Side-chain choices for a minibinder against an archaeal Roadblock/LAMTOR2 protein

The chemical problem at this site is its mixed surface. The target, an archaeal Roadblock/LAMTOR2 domain-containing protein, presents a helical stretch of hydrophobic, polar and charged side chains next to an acidic loop, and a 67-residue minibinder has to accommodate them together. All structures and binding effects described here come from computation, not measurement.

Target sequence: MKPFFQEFCDKVITLDKSIRFAGIADEDGKLMATAERKGLKPLLNPEERAQYAITAATRQYTRLRWEYLLGRINYAMSHYAKLIRATIPIADENSRLSYVLLLSFDVDGENVHNVIMKKIIPLVRKNMGKFLEEHTRTNP

Starting binder: MSSEEKIHYGKILLRLAKLYYTDKEFGEKVDKILKEEGVEALVKYFEEVVGEPMDKVIEYHKSISGQ

Here is the predicted structure of the unmutated complex.
């Protein structure tokens, strides 16, 4: 899905040195684009990456239960001993999921929360119109 | 379970999750079946919806619960 999805993932990688991976999956778990930090070998083979995208989309749907009370979710994070993973939903104004942004960070990355909230999410919001336009075009 | 099977059953699980949270009629039916008839009946309903046995989907789901 060049050029928009790939250009977006490439941009996200540049936002902070702690970012290892950025990927976009649609609401059905299909990977639209991925980018890795230069010189970094992927931790997951293509099949494992596909499984991860499907699982991430599934888990994102289950998080909708609490939005009526807590407001819209900004991101979810899993802090492993050797890796930080995060997901950011990309949804329309009615919380209808269109994509999930998949992220990995160095475990020793400083202020990962601030990188997500102050750099990555603003970039997603700036490009929200393009995301929704692409989703409508492929899902009339 | 092979990688291809994991992807297949993962997609079924995702489809059911998406339907539950985005299709009001489906979600209400699921809630009603679970409340009034229980889990075994719900599994049979899912089999009708997806058109194949749910035993492998459930096995796959258990394998990813620890992530």
């Amino acid at each position: 899905m060049k050029p928009f999805f790939q250009e977006f993932c490439d941009k996200v990688i540049t936002l902070d040195k702690s970012i290892r991976f950025a990927g976009i999956a649609d609401e059905d778990g299909k990977l639209m684009a991925t980018a890795e930090r230069k010189g970094l070998k992927p931790l997951l083979n293509p099949e494992e990456r596909a499984q991860y995208a499907i699982t991430a989309a599934t888990r994102q749907y289950t998080r909708l239960r609490w939005e009526y009370l807590l407001g819209r979710i900004n991101y979810a994070m899993s802090h492993y001993a050797k890796l930080i993973r995060a997901t950011i939903p990309i949804a329309d104004e009615n919380s209808r999921l269109s994509y999930v942004l998949l992220l990995s960070f160095d475990v020793d990355g400083e202020n990962v929360h601030n990188v997500i909230m102050k750099k990555i999410i603003p970039l997603v919001r700036k490009n929200m119109g393009k995301f929704l336009e692409e989703h409508t075009r492929t899902n009339p | 379970m092979s990688s291809e099977e994991k992807i297949h059953y993962g997609k079924i699980l995702l489809r059911l999750a998406k339907l539950y949270y985005t299709d009001k009629e489906f979600g209400e039916k699921v809630d009603k079946i679970l409340k009034e008839e229980g889990v075994e009946a719900l599994v049979k309903y899912f089999e009708e919806v997806v058109g194949e046995p749910m035993d492998k989907v459930i096995e796959y789901h258990k394998s990813i619960s620890g992530q």

In the starting model, the binder's first helix does most of the contacting. Its Ser3 meets target Glu47, Lys6 and Ile7 meet target Gln51, and Lys11 lies against target Ile54, with binder Leu14, Lys18 and Tyr21 continuing the stripe. Each mutant is made from, and compared with, the best design so far, called the reference. Substitutions always refer to the binder.

Mutant 1. With K6Q and K18H on the binder, predicted binding is sharply down against the reference. Binder Lys6 rests on target Gln51, while Lys18 lies against target Tyr61 and forms salt bridges with target Glu27 and Asp28. The mutant cannot be placed reliably on the target. A shorter, mostly neutral histidine is probably a poor partner for that acidic pair, but K6Q may share the blame.

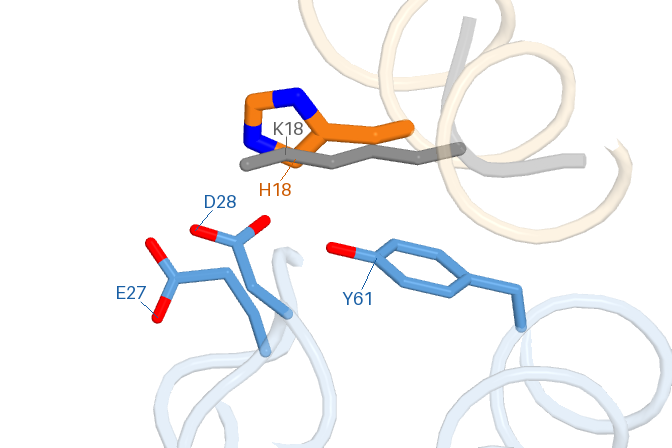
K18H, with the old side chain in gray, the new one in orange, and target Glu27, Asp28 and Tyr61 in blue. The close-ups each come from a single predicted structure, whose polar contacts are dashed; some don't hold up in repeat predictions, and the text doesn't count them.

Mutant 2. For Y21I with I64W, the computed binding call is essentially unchanged. Binder Tyr21 contacts target Tyr61, Thr62 and Leu64, and isoleucine stays on this patch, trading Thr62 for target Arg65. In the binder's fourth helix, Ile64 only grazes target Thr55 and Arg59, whereas the larger tryptophan settles on target Thr55 and Thr58. Both substitutions may be tolerated, or their effects may cancel. Neither is kept.

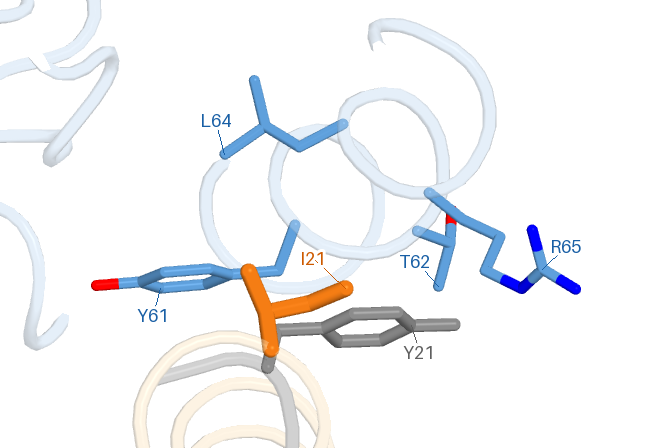
Y21I beside target Tyr61, Thr62, Leu64 and Arg65.

Mutant 3. The L13S and L14K mutant is expected to bind far less tightly than the reference. Binder Leu13 just brushes target Thr58, but Leu14 nestles among target Asp28, Ile54, Ala57, Thr58 and Tyr61. No dependable bound structure emerges. Burying a lysine's charge in this largely nonpolar spot is a plausible cause, even with an aspartate nearby, though the effect of L13S cannot be separated out.

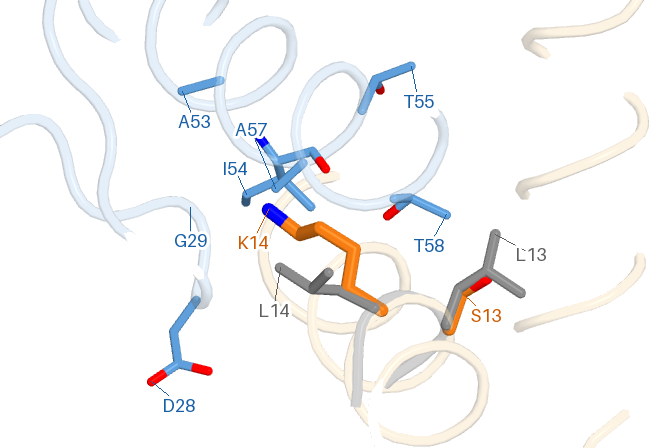
L14K and L13S laid onto the earlier design's pose, with target residues including Asp28, Ile54, Ala57 and Thr58.

Mutant 4. Taken as a pair, L14T and Y21I appear to disfavor binding in the prediction. The mutant's position on the target is uncertain, so its contacts cannot be read. Threonine is shorter and more polar than leucine and probably underfills the space between target Ile54 and Tyr61. Y21I is also part of the neutral pair in mutant 2, which points toward L14T without isolating it.

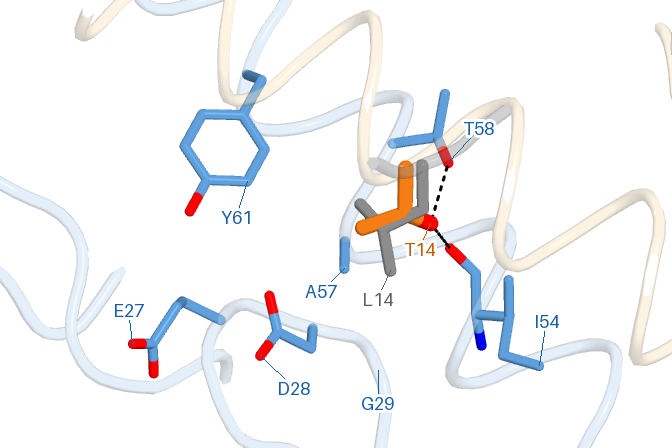
L14T among target residues including Asp28, Ile54, Ala57, Thr58 and Tyr61.

Mutant 5. G66Y is predicted to preserve affinity. Gly66, in the binder's C-terminal tail, has no lasting contact with the target, and tyrosine only skims target Tyr80. Such a glancing touch presumably buries too little of the ring to matter, and the starting design remains the reference.

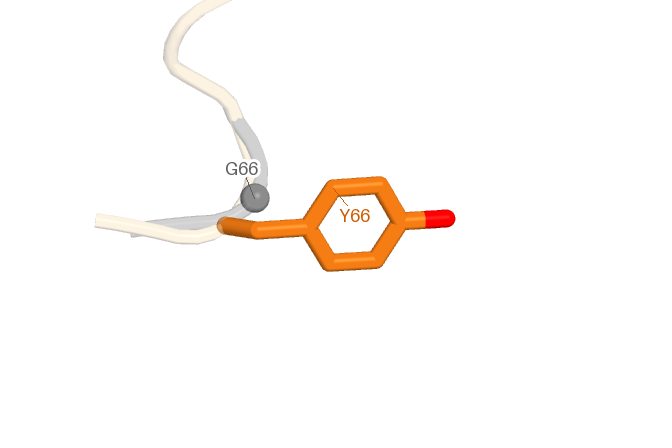
G66Y, with no target residue close enough to be drawn.

Mutant 6. Relative to the reference, I7V with Y21L makes the modelled interaction weaker. Binder Ile7 leans on target Gln51, and Tyr21 covers the patch around target Tyr61 and Leu64, but the mutant gives no trustworthy arrangement to compare. Both new side chains are smaller, so thinner packing toward both ends of the helix is a reasonable guess. Either substitution could dominate.

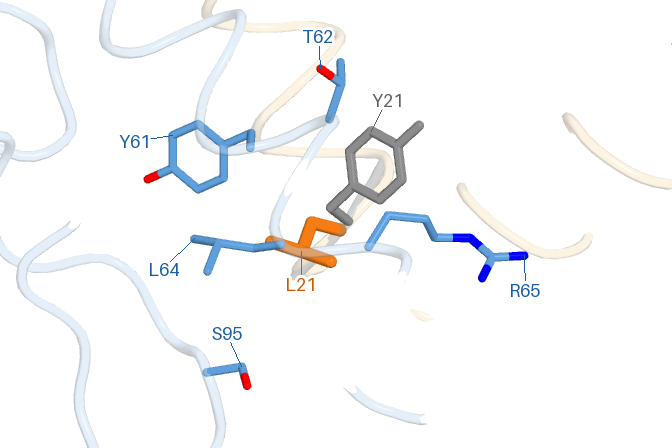
Y21L with target Tyr61, Thr62, Leu64, Arg65 and Ser95.

Mutant 7. With S65A on the binder, predicted binding is flat against the reference. Binder Ser65, in the tail, makes no consistent contact, and alanine only just reaches target Arg59. The hydroxyl seems to contribute little here, and the substitution is not adopted.

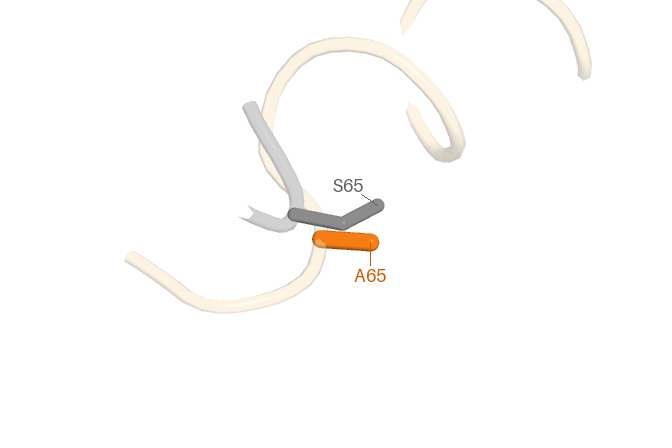
S65A, with no target residue within drawing range.

Mutant 8. For Y20H with G66Y, the computed binding call is greatly improved, and this becomes the reference. Binder Tyr20, on the first helix, has no stable target partner, but His20 hydrogen-bonds to target Arg65. Next door, binder Tyr21 trades its contact with target Thr62 for one with Arg65 and gains a hydrogen bond to the backbone of target Ser95. Binder position 66 holds no steady contact before or after. Since G66Y alone is neutral in mutant 5, Y20H is the likely driver, perhaps because an unprotonated imidazole nitrogen readily accepts a hydrogen bond from arginine.

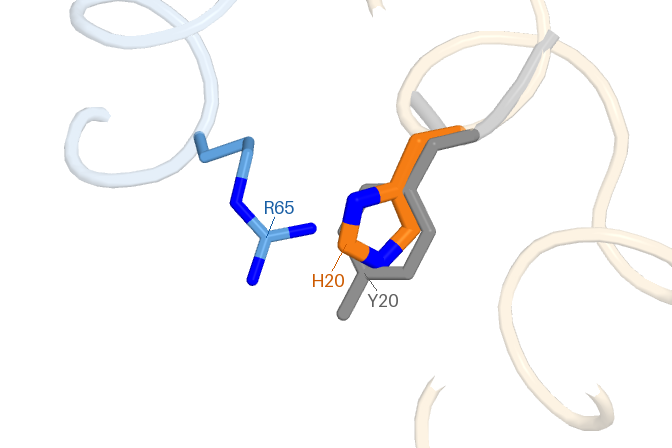
Y20H next to target Arg65.

Mutant 9. The L14Y mutant is expected to bind much less tightly than the reference. Leucine's seat between target Asp28, Ile54, Ala57, Thr58 and Tyr61 probably has no room for a long, rigid phenol, and no convincing complex is found. Alongside the lysine and threonine results, this single substitution suggests that the spot selects for both size and nonpolar character.

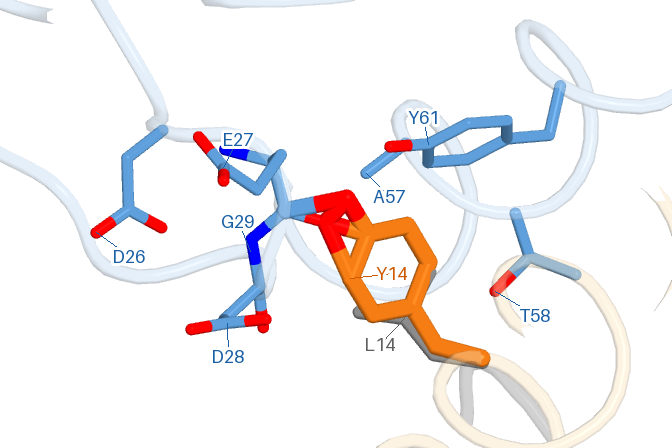
L14Y with target residues including Glu27, Asp28, Ala57, Thr58 and Tyr61.

Mutant 10. Taken on its own, L13Q is predicted to disfavor binding. Glutamine sits more fully against target Thr58 than leucine does, and binder Tyr60 gains a hydrogen bond to target Thr55, so the contacts do not explain the loss. One possibility is that partly burying an amide costs more than the added contact returns.

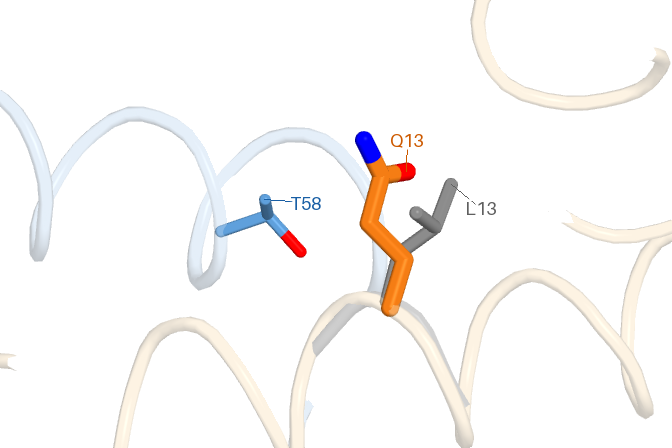
L13Q beside target Thr58.

Mutant 11. S2T with S65A is computed to enhance affinity, and both are carried forward. Binder position 2 has no regular target contact as either residue. Where Ser65 only grazes target Arg59, Ala65 hydrogen-bonds to it through its backbone. Binder Ile64 also comes to rest on target Thr55, and the backbone of binder Tyr66 bonds to target Tyr80. A better-seated tail would fit these changes, but S65A alone is neutral in the earlier background, so the credit stays with the pair.

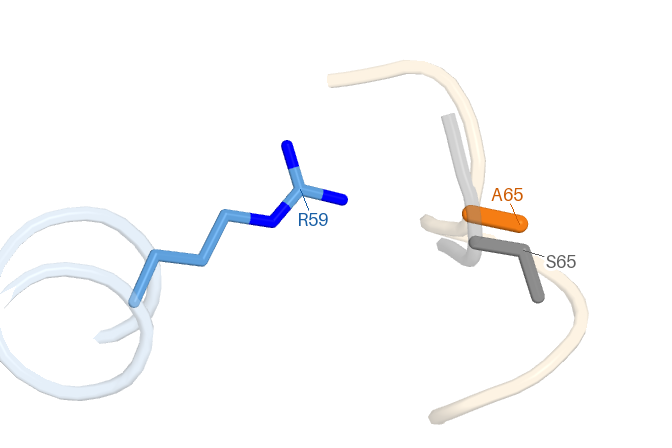
S65A next to target Arg59.

Mutant 12. Relative to the reference, K6L with A17V makes the modelled interaction far weaker. Leu6 keeps lysine's contact with target Gln51, and Val17 presses on target Thr58 and Tyr61, which alanine only skims. Binder Leu13 and Tyr60 pick up contacts with target Thr58 and Thr55, respectively, but binder His20 loses both its hydrogen bond and its packing with target Arg65. The branched valine may wedge that end of the helix away, although K6L cannot be ruled out.

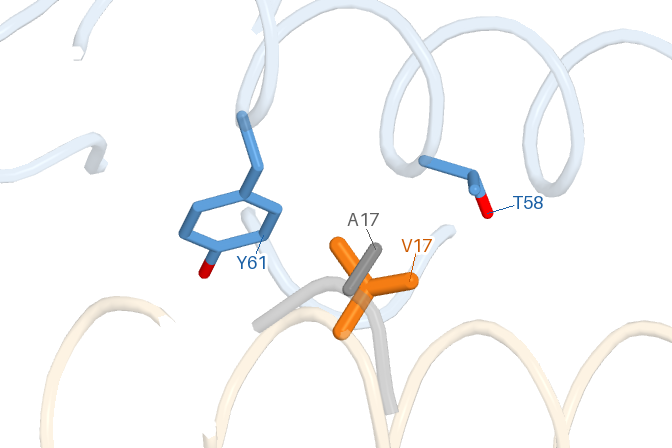
A17V with target Thr58 and Tyr61.

Mutant 13. With I7H and Y66Q on the binder, predicted binding is steeply down. In the reference, Ile7 spans target Ala50, Gln51 and Ile54, and histidine keeps only the last. Gln66 lacks the backbone bond to target Tyr80, and binder Ile64 and Ala65 let go of target Thr55 and Arg59. Binder Ser3 switches its hydrogen bond from target Gln51 to Glu47, and binder Lys11 gains one to the backbone of target Asp28. These polar contacts apparently cannot offset poorer helix packing and a looser tail, though each substitution's share is unknown.

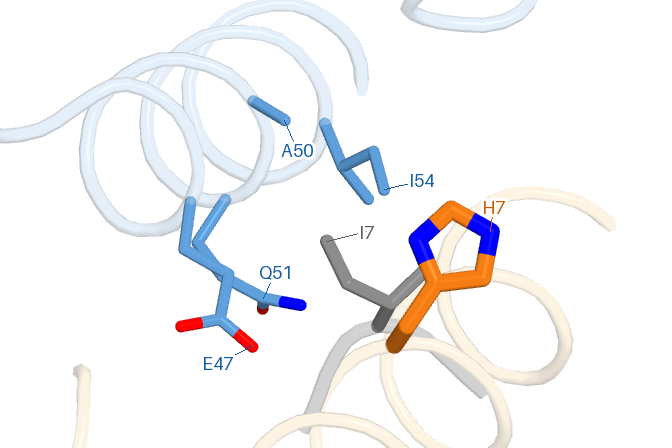
I7H among target Glu47, Ala50, Gln51 and Ile54.

Mutant 14. For H61K, the computed binding call is improved, and the reference takes on this substitution. Neither histidine nor lysine at this fourth-helix position holds a target contact, and binder Ile64 actually loses its packing against target Thr55. The contacts leave the gain unexplained. Lysine's greater helix propensity might help, but that is conjecture.

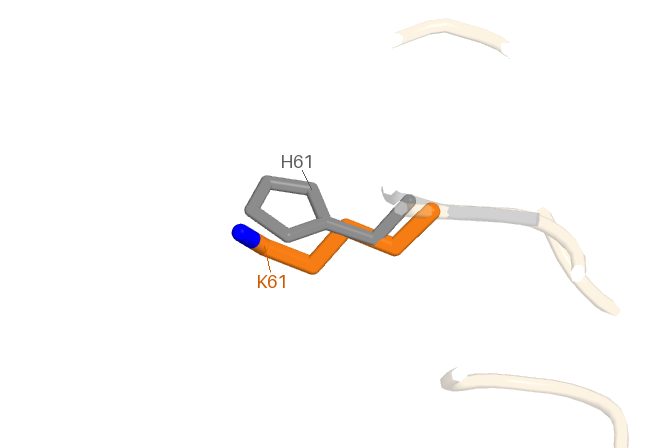
H61K, with no target residue near enough to show.

Mutant 15. The Y21D mutant is expected to bind less tightly than the reference. Aspartate stays against target Tyr61 and forms a salt bridge with target Arg96, but gives up target Leu64, Arg65 and the bond to the Ser95 backbone. Nearby, binder Ala17 gains contact with target Tyr61 as binder Leu14 loses it. The new ion pair seems a poor exchange for the ring's broad packing and hydrogen bond.

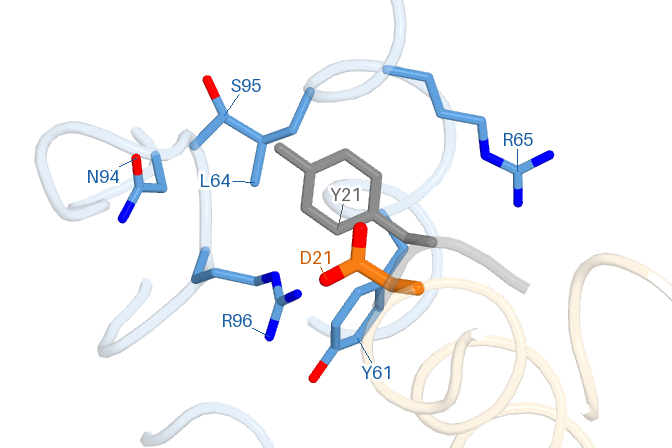
Y21D with target residues including Tyr61, Leu64, Arg65, Ser95 and Arg96.

Mutant 16. Taken together, A17G and D31E appear to disfavor binding in the model. Ala17 rests on target Thr58, while glycine merely brushes target Tyr61 and Arg65. Asp31, in the binder's second helix, forms a salt bridge with target Arg65 that the longer glutamate does not keep, despite its identical charge. The missing methyl, a more flexible helix and the lost ion pair could each contribute.

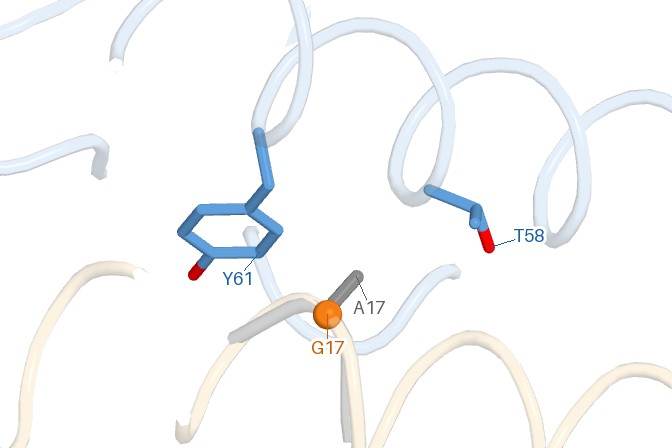
A17G beside target Thr58 and Tyr61.

Mutant 17. E4K is predicted to leave affinity about where it is. Position 4, early in the binder's first helix, does not engage the target as glutamate or as lysine, which probably explains why even a charge reversal matters so little. The reference stays as it is.

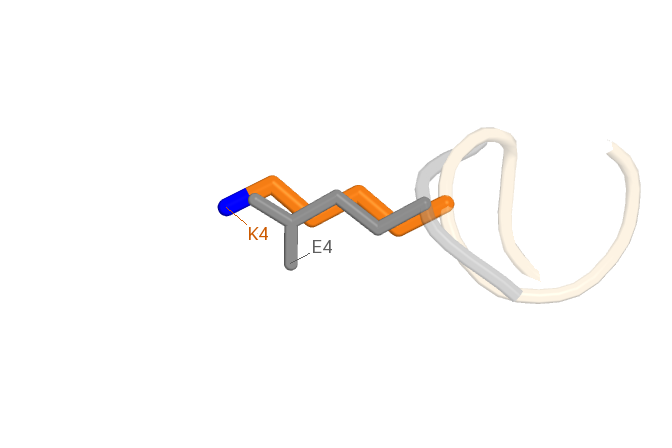
E4K, with no target residue close enough to appear.

The best design overall is mutant 14, which carries S2T, Y20H, H61K, S65A and G66Y. It is predicted to bind far better than the starting design, and its interface is modelled with confidence.

Final binder: MTSEEKIHYGKILLRLAKLHYTDKEFGEKVDKILKEEGVEALVKYFEEVVGEPMDKVIEYKKSIAYQ

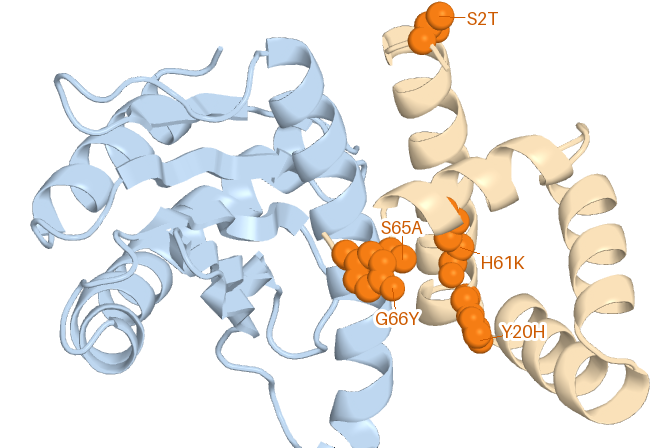
The whole final complex, with the target in pale blue, the binder in pale orange, and side chains that differ from the start as orange spheres.

So what does this target want? The predictions favor a first helix with a closely fitted nonpolar face: Ile7 against target Ala50, Gln51 and Ile54, Leu14 between target Ile54 and Tyr61, and a small Ala17 over target Thr58. Around that face they favor well-placed polar partners, with binder Lys18 pairing with target Glu27 and Asp28, and binder His20 and Asp31 both holding target Arg65. Binder position 21 suits a bulky, mostly nonpolar side chain, and tyrosine adds a bond to the backbone of target Ser95. The binder's C-terminal end holds target Arg59 through backbone atoms, those of Ile64 and Gln67 in the final model, and lysine is preferred to histidine at binder position 61 for no visible reason.

The predictions argue most directly against tyrosine at binder position 14, glutamine at 13 and aspartate at 21. Paired substitutions also caution against a polar or charged residue at 14, resizing 17, or replacing Ile7, Lys18 or Asp31. Several weaker mutants gain new contacts, so the models favor protecting the fit at binder Leu14 and the hold on target Arg65 over adding contacts elsewhere.